# Shaping a nanobody against a nucleotidyltransferase

A phenylalanine on a helix, with a serine-bearing loop on one side and aspartate-bearing strands nearby, marks this site on a nucleotidyltransferase family protein from Alphaproteobacteria. The binder is a nanobody (VHH). All structures and outcomes here are computer predictions, and none has been checked by experiment.

Target sequence: MSAPVDIRPQDLHAVWGVLSAALPKDAQVFVFGSRAKGNAKRASDLDLAVDLGRALSRAERILLAEGFEASDLPYRVDVVDLWDVSESFAAIIEGDKVALAKVEVSG

Starting nanobody: QVQLAESGGGLVQPGGSLRLSCSASGGLSGIDAVGWYRQAPGKQRELVASILLRFSGSTNYADSVKGRFTISRDNVEKRVYLEMNNLKPEDTAVYYCNAIVGRTDYWGQGTQVTVSS

Predicted starting complex, target first:
């Protein structure tokens, strides 16, 4: 049984604020690394992987980078494009990724 | 360009231990993640263990090796290790170090691990 993703609710709101501004609403977003495994420290990075079914555009990459840089989050957010990683990195991420809980879910 | 060197393979009896080492030209700086893979004859290469060097430092293991294998980094020696304990005949394979830098995979030459009486 895996632990829930280790992100404070207010942080999750800030993260989805940046993601929603940068990415189409049907983007799939996952957490990997220590926060997906439930053993993160308070200052641990938040490692995100995005799957759009295509590579991120240049504009999307810039909006994500600038959005997270401008955020109040108490840790770094690293975003990986699942359509722009090596085969080996994709396999590593697949092994521990967990869907990022959405802020507003239909129903 | 990153060149990887593996060492530590060999022949060991069941229940024994080995420690594989992976070093990278220029050290570990700039490497996003390291994985240890293995390939037994007639089988597909499989990920055994990984460590996220640039990111959170999280480690992950294949179910078949959990509790027996440990991946770690040594920042002083600038190496990544795979400590393999309680080895079994099914662990017999060529073990490969993989270093990920951005979109690029780098691979070592492989080191043979043979577990046999």
């Amino acid at each position: 049984m895996s632990a829930p993703v280790d992100i404070r609710p207010q942080d999750l709101h800030a993260v989805w604020g940046v993601l929603s501004a940068a990415l189409p609403k049907d983007a799939q977003v996952f957490v990997f690394g220590s926060r997906a495994k439930g053993n993160a420290k308070r200052a641990s990075d938040l490692d995100l992987a995005v799957d759009l079914g295509r590579a991120l555009s240049r504009a999307e990459r810039i909006l994500l980078a600038e959005g997270f840089e401008a955020s109040d989050l108490p840790y770094r957010v690293d975003v990986v494009d699942l359509w722009d990683v090596s085969e080996s990195f994709a396999a590593i991420i697949e092994g521990d990724k967990v869907a990022l809980a959405k802020v507003e879910v239909s129903g | 360009q990153v060149q990887l060197a593996e060492s530590g393979g060999g022949l060991v009896q069941p229940g024994g231990s080995l420690r594989l080492s992976c070093s990278a030209s220029g050290g570990l700086s700039g490497i996003d993640a390291v994985g240890w893979y293995r390939q037994a004859p007639g089988k597909q290469r499989e990920l055994v263990a990984s460590i996220l060097l640039r990111f959170s430092g999280s480690t992950n293991y294949a179910d078949s090796v959990k509790g027996r294998f440990t991946i770690s980094r040594d920042n002083v020696e600038k190496r990544v290790y795979l400590e393999m304990n309680n080895l079994k005949p099914e662990d017999t394979a060529v073990y490969y170090c993989n270093a990920i830098v951005g979109r690029t995979d780098y691979w070592g030459q492989g080191t043979q691990v043979t577990v046999s009486s």

Numbering runs sequentially along each chain and follows no antibody scheme. Every mutation is in the binder and is made on the incumbent, the best design so far, which at first is the starting nanobody. CDR1, CDR2 and CDR3 are its binding loops.

## Trial 1

In CDR3, I100 lies against target S88 and F89, while D105 hydrogen-bonds to target S86 and S88. What happens with I100->R and D105->Q?

Predicted binding is much weaker, and the nanobody finds no reliable pose. A charged arginine may be a poor partner for the F89 ring, and neutral glutamine may hold the serines less well. Either could be responsible.

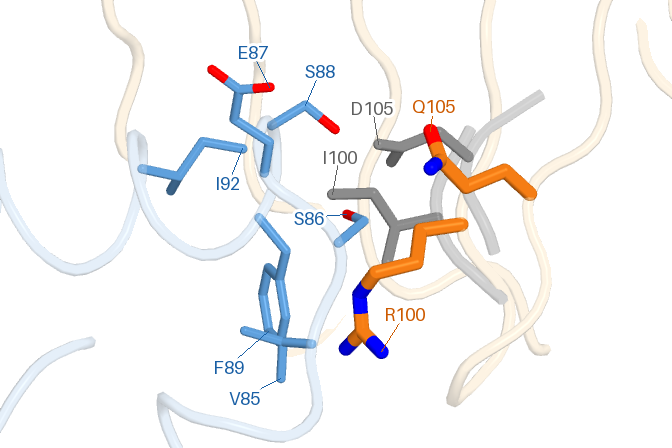
I100->R and D105->Q near target S86, S88 and F89, with old side chains gray, new ones orange and target residues blue. Dashes in these pictures mark polar contacts in a single prediction; the text counts only contacts that most of the models share.

## Trial 2

S58, in CDR2, rests on target G33 and S34. How does S58->T fare together with D105->Q, at the aspartate that bonds to the target's serines?

The variant ranks far lower, with no dependable placement. Both trials so far share Q105, which makes it a suspect, though threonine's extra methyl could also crowd the target loop.

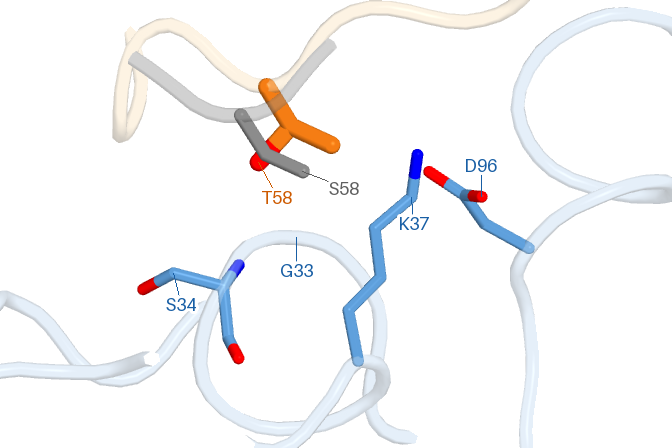
S58->T beside target G33, S34 and K37.

## Trial 3

What if the same two positions take S58->Q, next to target G33 and S34, and D105->M, next to target S86 and S88?

Predicted affinity falls sharply, and the binding geometry becomes uncertain. Methionine cannot reproduce a carboxylate's strong hydrogen bonds, and glutamine needs more room than serine.

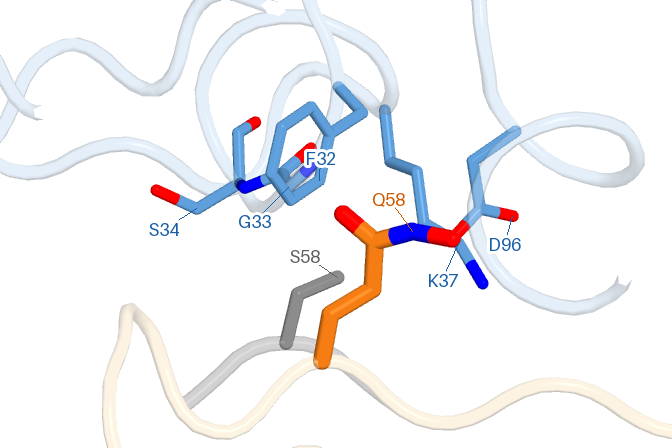
S58->Q near target F32, G33, S34 and K37.

## Trial 4

In CDR2, L52 touches target F32, and F55 lies across target D47, D78, V80 and F89. What do L52->V and F55->M do?

The modelled interaction gets much weaker, leaving no trustworthy pose. Both replacements are hydrophobic, so shape probably matters: valine has less reach than leucine, and methionine lacks a flat, rigid ring.

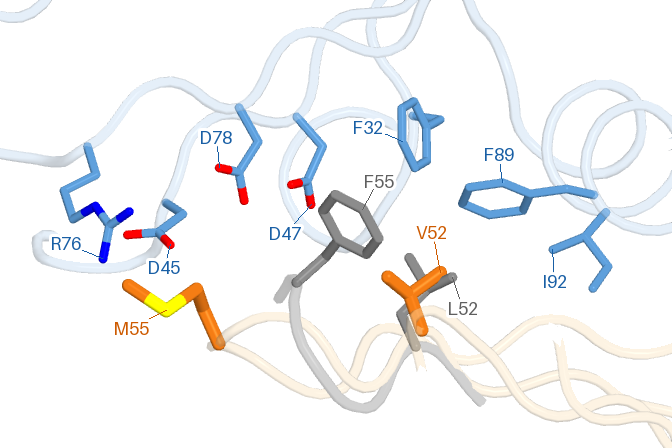
L52->V and F55->M among target F32, D47, D78 and F89.

## Trial 5

F55->Y adds a hydroxyl to the ring by target V80 and F89, and D105->E lengthens the acid that bonds to target S86 and S88. How does the pair compare?

It ranks lower. Y55 keeps the same neighbors, while E105 bonds to S88 but only rests against S86. Binder R103 also comes near target R61, a like charge. The lost bond, that repulsion or the added hydroxyl could each carry a cost.

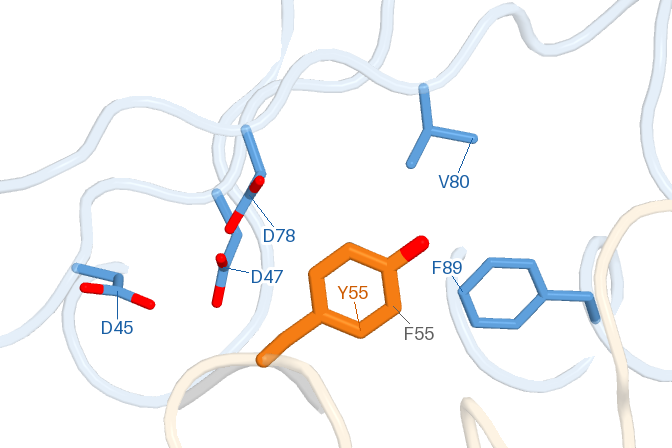
F55->Y with target D47, D78, V80 and F89.

## Trial 6

What follows from S58->K, against target G33 and S34, combined with D105->Y at the target's serine pair?

Predicted binding is far weaker, and no pose is convincing. Lysine would bring positive charge near target K37, and tyrosine puts a bulky ring in place of a compact acid. Both are plausible liabilities.

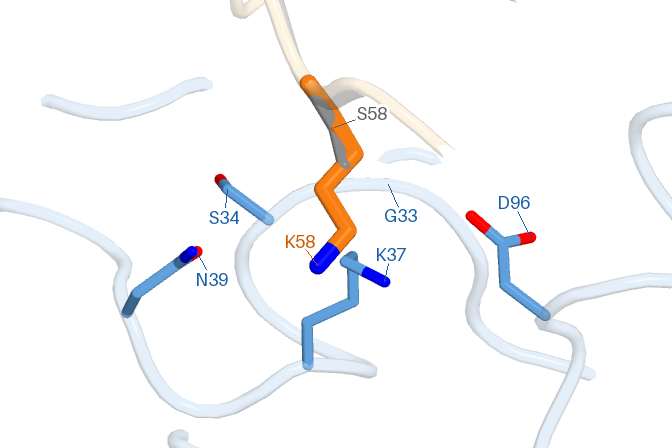
S58->K, laid onto the earlier design's pose, near target G33, S34 and K37.

## Trial 7

G102, in CDR3, only grazes target S86, one of D105's bonding partners. What is the effect of G102->Q with D105->H?

Predicted affinity drops steeply, and the nanobody's position is unresolved. Histidine can form hydrogen bonds, but its shape and lack of negative charge may not suit the serines. The part played by Q102 is unknown.

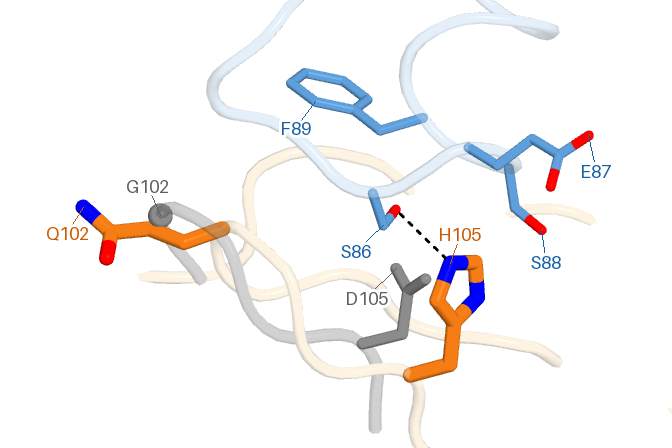
G102->Q and D105->H near target S86, S88 and F89.

## Trial 8

T59, in CDR2, bonds through its backbone to target K37. How does T59->A do alongside D105->T, facing target S86 and S88?

The modelled interaction gets weaker, again without a secure pose. Alanine retains the backbone atoms for that bond, so suspicion leans toward the missing aspartate, although T59 may help shape its loop.

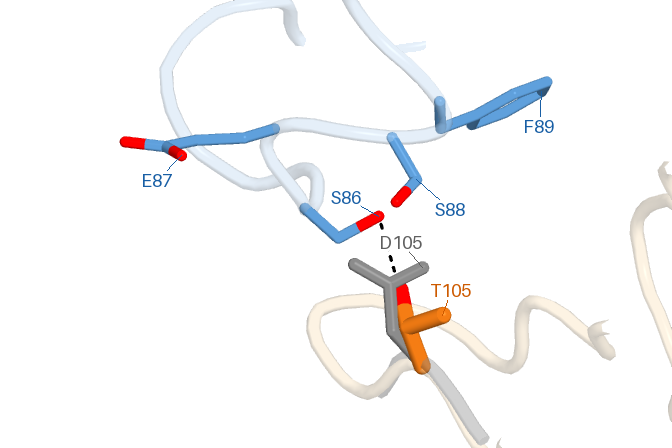
D105->T beside target S86, S88 and F89.

## Trial 9

What about G102->R, at the glycine skimming target S86, with D105->E, at the acid bonded to S86 and S88?

Predicted binding is weaker. R102 finds no lasting partner on the target, while E105 bonds to both serines and to the S88 backbone. These contacts do not explain the loss.

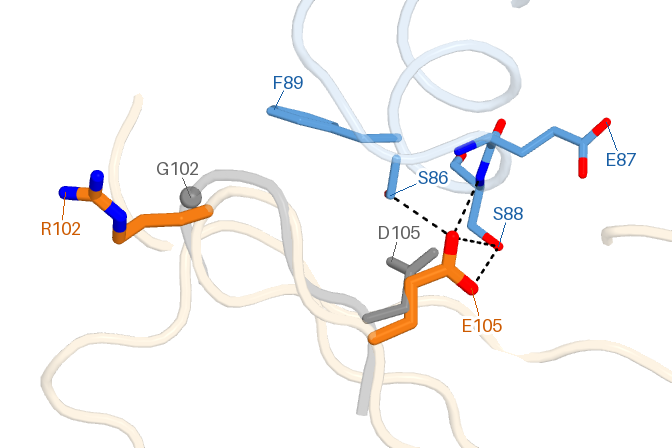
G102->R and D105->E near target S86, E87 and S88.

## Trial 10

R54, in CDR2, forms a salt bridge with target D78, and G102 lightly touches target S86. What changes with R54->N and G102->T?

Predicted affinity is about the same, and the incumbent stays. The salt bridge is gone, but the N54 backbone bonds to target R76, and T102 makes a backbone-to-backbone hydrogen bond with S86. Either the bridge contributes little or the new bonds offset its loss.

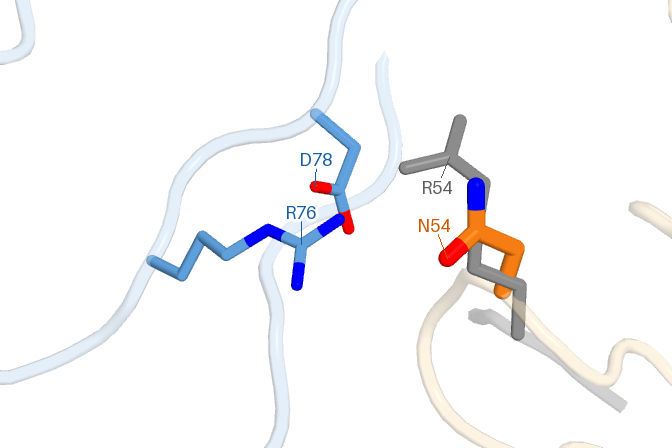
R54->N beside target R76 and D78.

## Trial 11

S50, in CDR2, touches target I92, and I100 touches target S88 and F89. Where do S50->W and I100->Q lead?

The variant ranks lower, and the pose shifts. W50 still meets I92, and Q100 meets S86 and F89. Binder A33 and L52 reach target F89, and binder S58 bonds to target D47. However, R54 loses its salt bridge, F55 leaves target D47, and S56 loses its bond to the target S34 backbone. Tryptophan's bulk may force the move, though Q100 could contribute.

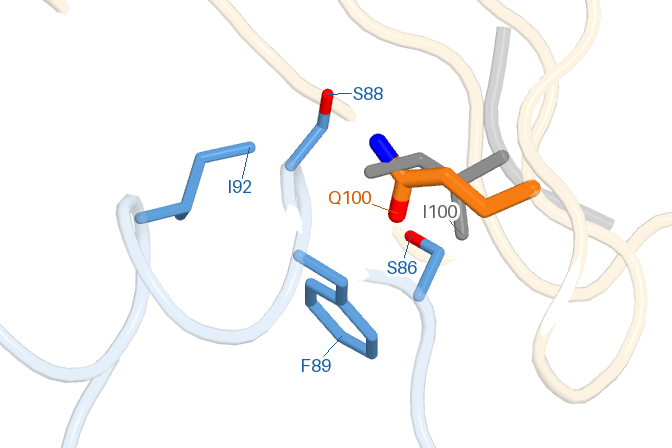
I100->Q near target S86, S88, F89 and I92.

## Trial 12

Binder F55 and I100 both contact target F89. How do F55->I and I100->L affect the fit?

The modelled interaction gets far weaker, and the complex has no well-defined arrangement. As in trial 4, staying hydrophobic is not enough. The missing ring is a likely cause, but leucine's different branching may also matter.

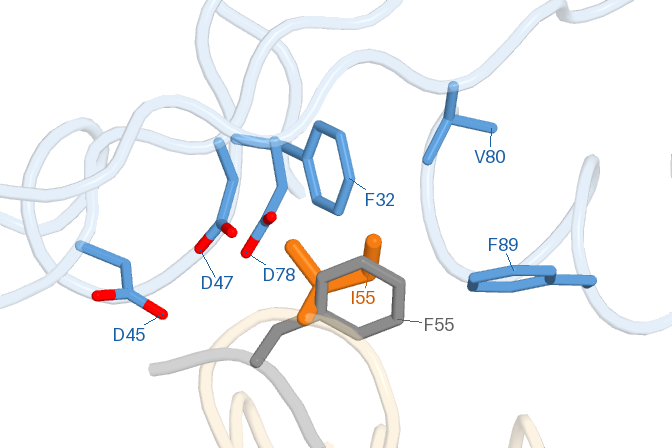
F55->I among target F32, D47, D78, V80 and F89.

## Trial 13

A33, in CDR1, scarcely reaches target I92, and N98, in CDR3, scarcely reaches target S88. What comes of A33->V and N98->Q?

Predicted binding is stronger, and this variant becomes the incumbent. V33 rests on F89, and Q98 hydrogen-bonds to S88. Binder D32 also meets F89, G102 bonds backbone-to-backbone with target S86, and R103 touches target V85. D105 gives up its packing on S88 and its bond to that backbone, yet still bonds to both serines. Each slightly larger side chain appears to close a gap, though their shares cannot be separated.

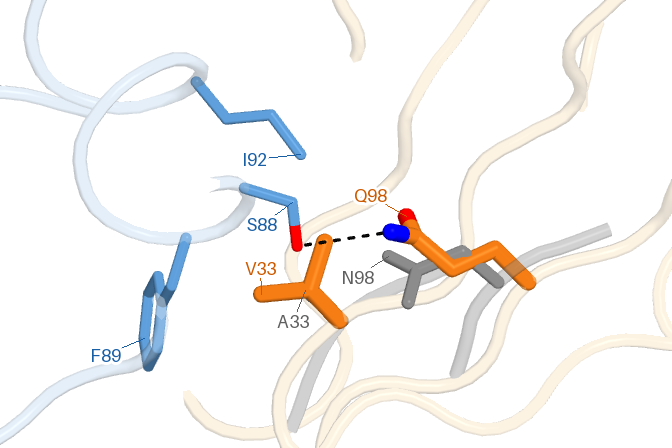
A33->V and N98->Q with target S88, F89 and I92.

## Trial 14

Binder V33 now sits on target F89, while S56, in CDR2, bonds to target D47 and the target S34 backbone. What results from V33->I and S56->D?

Predicted affinity rises greatly, and both mutations carry into the new incumbent. I33 spans F89 and I92, plausibly covering more hydrophobic surface. D56 bonds to and rests on S34, but loses the bonds to D47 and places a like charge near it. The pair evidently outweighs any repulsion, although neither mutation is tested alone.

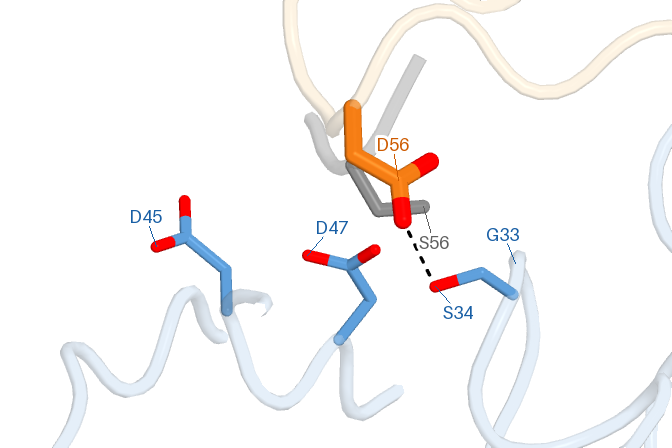
S56->D near target G33, S34, D45 and D47.

## Trial 15

L52 leans on target F32, and D105 bonds to target S86 and S88. How does the incumbent respond to L52->Q and D105->S?

It ranks far lower with these mutations. Q52 only brushes target F32 and its neighbors, S105 hardly touches the serines, and framework N60 loses a hydrogen bond to target D96. A polar amide is probably a poor match for the F32 ring, and serine seems too short to replace aspartate.

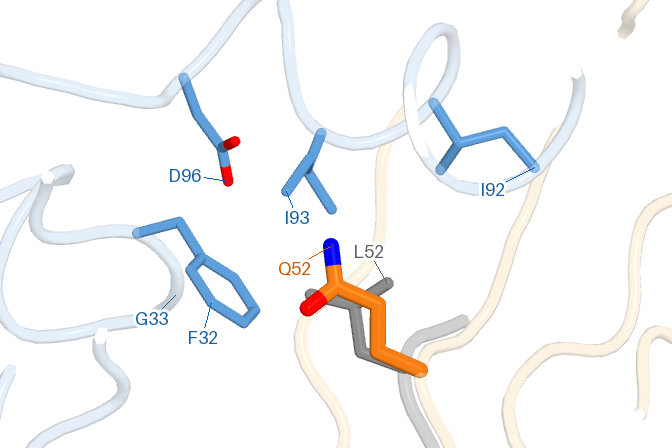
L52->Q near target F32, G33, I92, I93 and D96.

## Trial 16

G102 now has a backbone bond to target S86, beside D105's bonds to S86 and S88. What do G102->R and D105->E do in this setting?

The modelled interaction gets weaker, as in trial 9. R102 preserves the backbone bond, and E105 bonds to both serines and the S88 backbone. The contacts again offer no explanation, though ordering longer, flexible side chains may cost more than it returns.

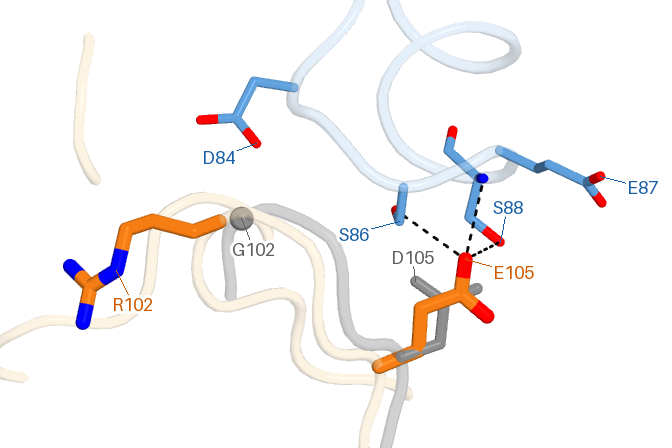
G102->R and D105->E near target D84, S86 and S88.

## Trial 17

In the incumbent, S58 touches target G33. What happens when S58->E accompanies D105->S at the target's serine pair?

Predicted affinity falls. E58 forms a salt bridge with target K37 and a hydrogen bond to target N39, but S105 nearly loses touch with the serines. Binder D56 trades its bond to target S34 for one to the backbone of target D45, another like charge. The losses seem to outweigh the new bridge, so E58's own value remains open.

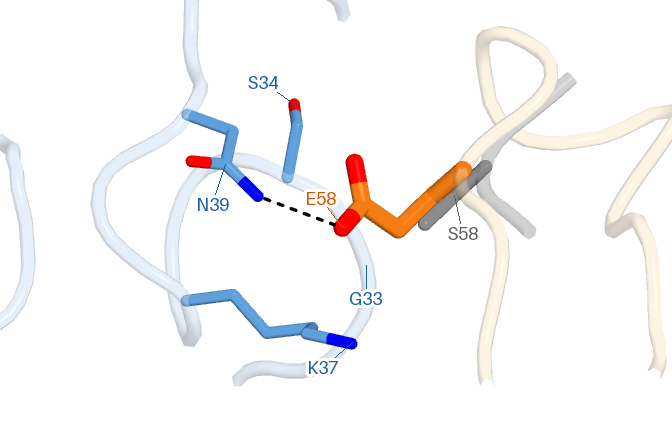
S58->E beside target G33, S34, K37 and N39.

## Trial 18

F55 contacts target F32, D47, D78, V80 and F89, and D56 bonds to target S34. How do F55->Y and D56->S compare?

Predicted binding is weaker. Y55 keeps those neighbors, and S56 bonds to the S34 backbone and, through its own backbone, to D47. However, binder R54 loses its salt bridge to target D78, and T59 its bond to target K37. Removing the like-charge pair brings no net gain here, perhaps because the mutations nudge CDR2 out of position.

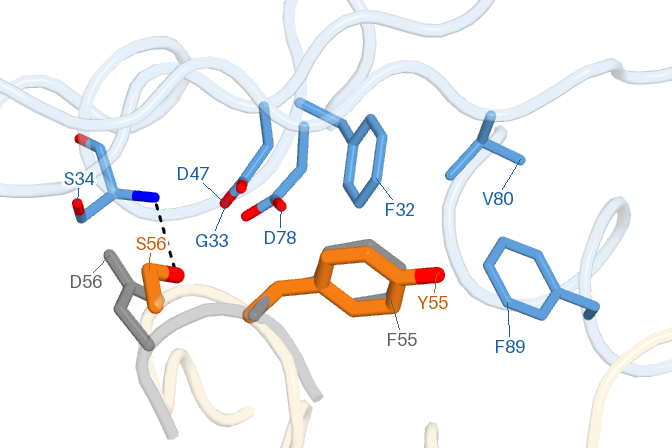
F55->Y and D56->S near target F32, S34, D47, D78 and F89.

## Trial 19

Binder I33 covers target F89 and I92, and Q98 bonds to target S88. What do I33->V and Q98->N, each a carbon shorter, do?

The variant ranks lower. V33 keeps F89 but loses I92, and N98 only skims S88. This supports the inference that reach matters at one or both positions.

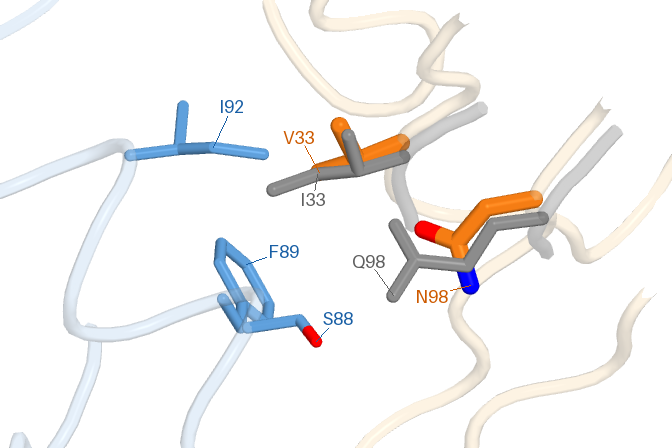
I33->V and Q98->N with target S88, F89 and I92.

## What the target wants

The best design is the incumbent from trial 14, carrying A33->I, S56->D and N98->Q. Its modelled interface is confident, and its predicted binding is far stronger than the starting nanobody's.

Final nanobody: QVQLAESGGGLVQPGGSLRLSCSASGGLSGIDIVGWYRQAPGKQRELVASILLRFDGSTNYADSVKGRFTISRDNVEKRVYLEMNNLKPEDTAVYYCQAIVGRTDYWGQGTQVTVSS

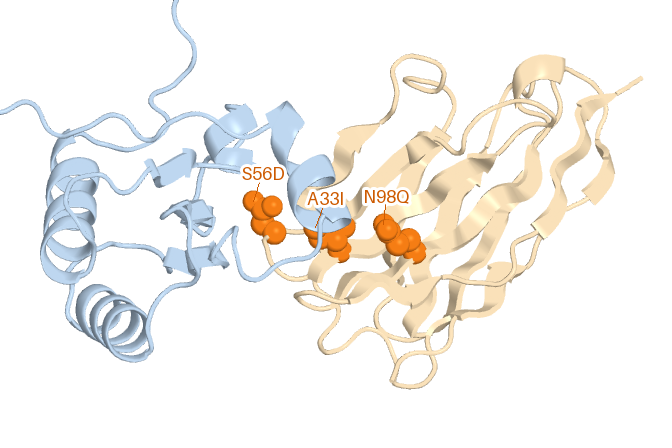
The final complex, with the target pale blue, the binder pale orange and side chains that differ from the start as orange spheres.

The predictions favor close hydrophobic packing around target F89, I92 and F32. On the binder, that means isoleucine at 33 and 100, leucine at 52, phenylalanine at 55 and a small residue at 50.

At target S86 and S88, they favor hydrogen-bonding side chains of matching length: glutamine at binder 98 and aspartate at 105. Every variant replacing D105 ranks lower, though each carries a second mutation. Nearby, binder R103 keeps an untested salt bridge to target D84.

Along the target stretch from G33 to K37, the favored design has aspartate at binder 56, despite nearby target D47, and serine at 58. The bridge from binder R54 to target D78 appears negotiable.

Because all mutations come in pairs, the cautions are inferences too. The predictions argue against losing or hydroxylating the ring at binder 55, putting polar side chains at 52 or 100, adding great bulk at 50 or long side chains at 102, and giving up D105 for a new contact elsewhere.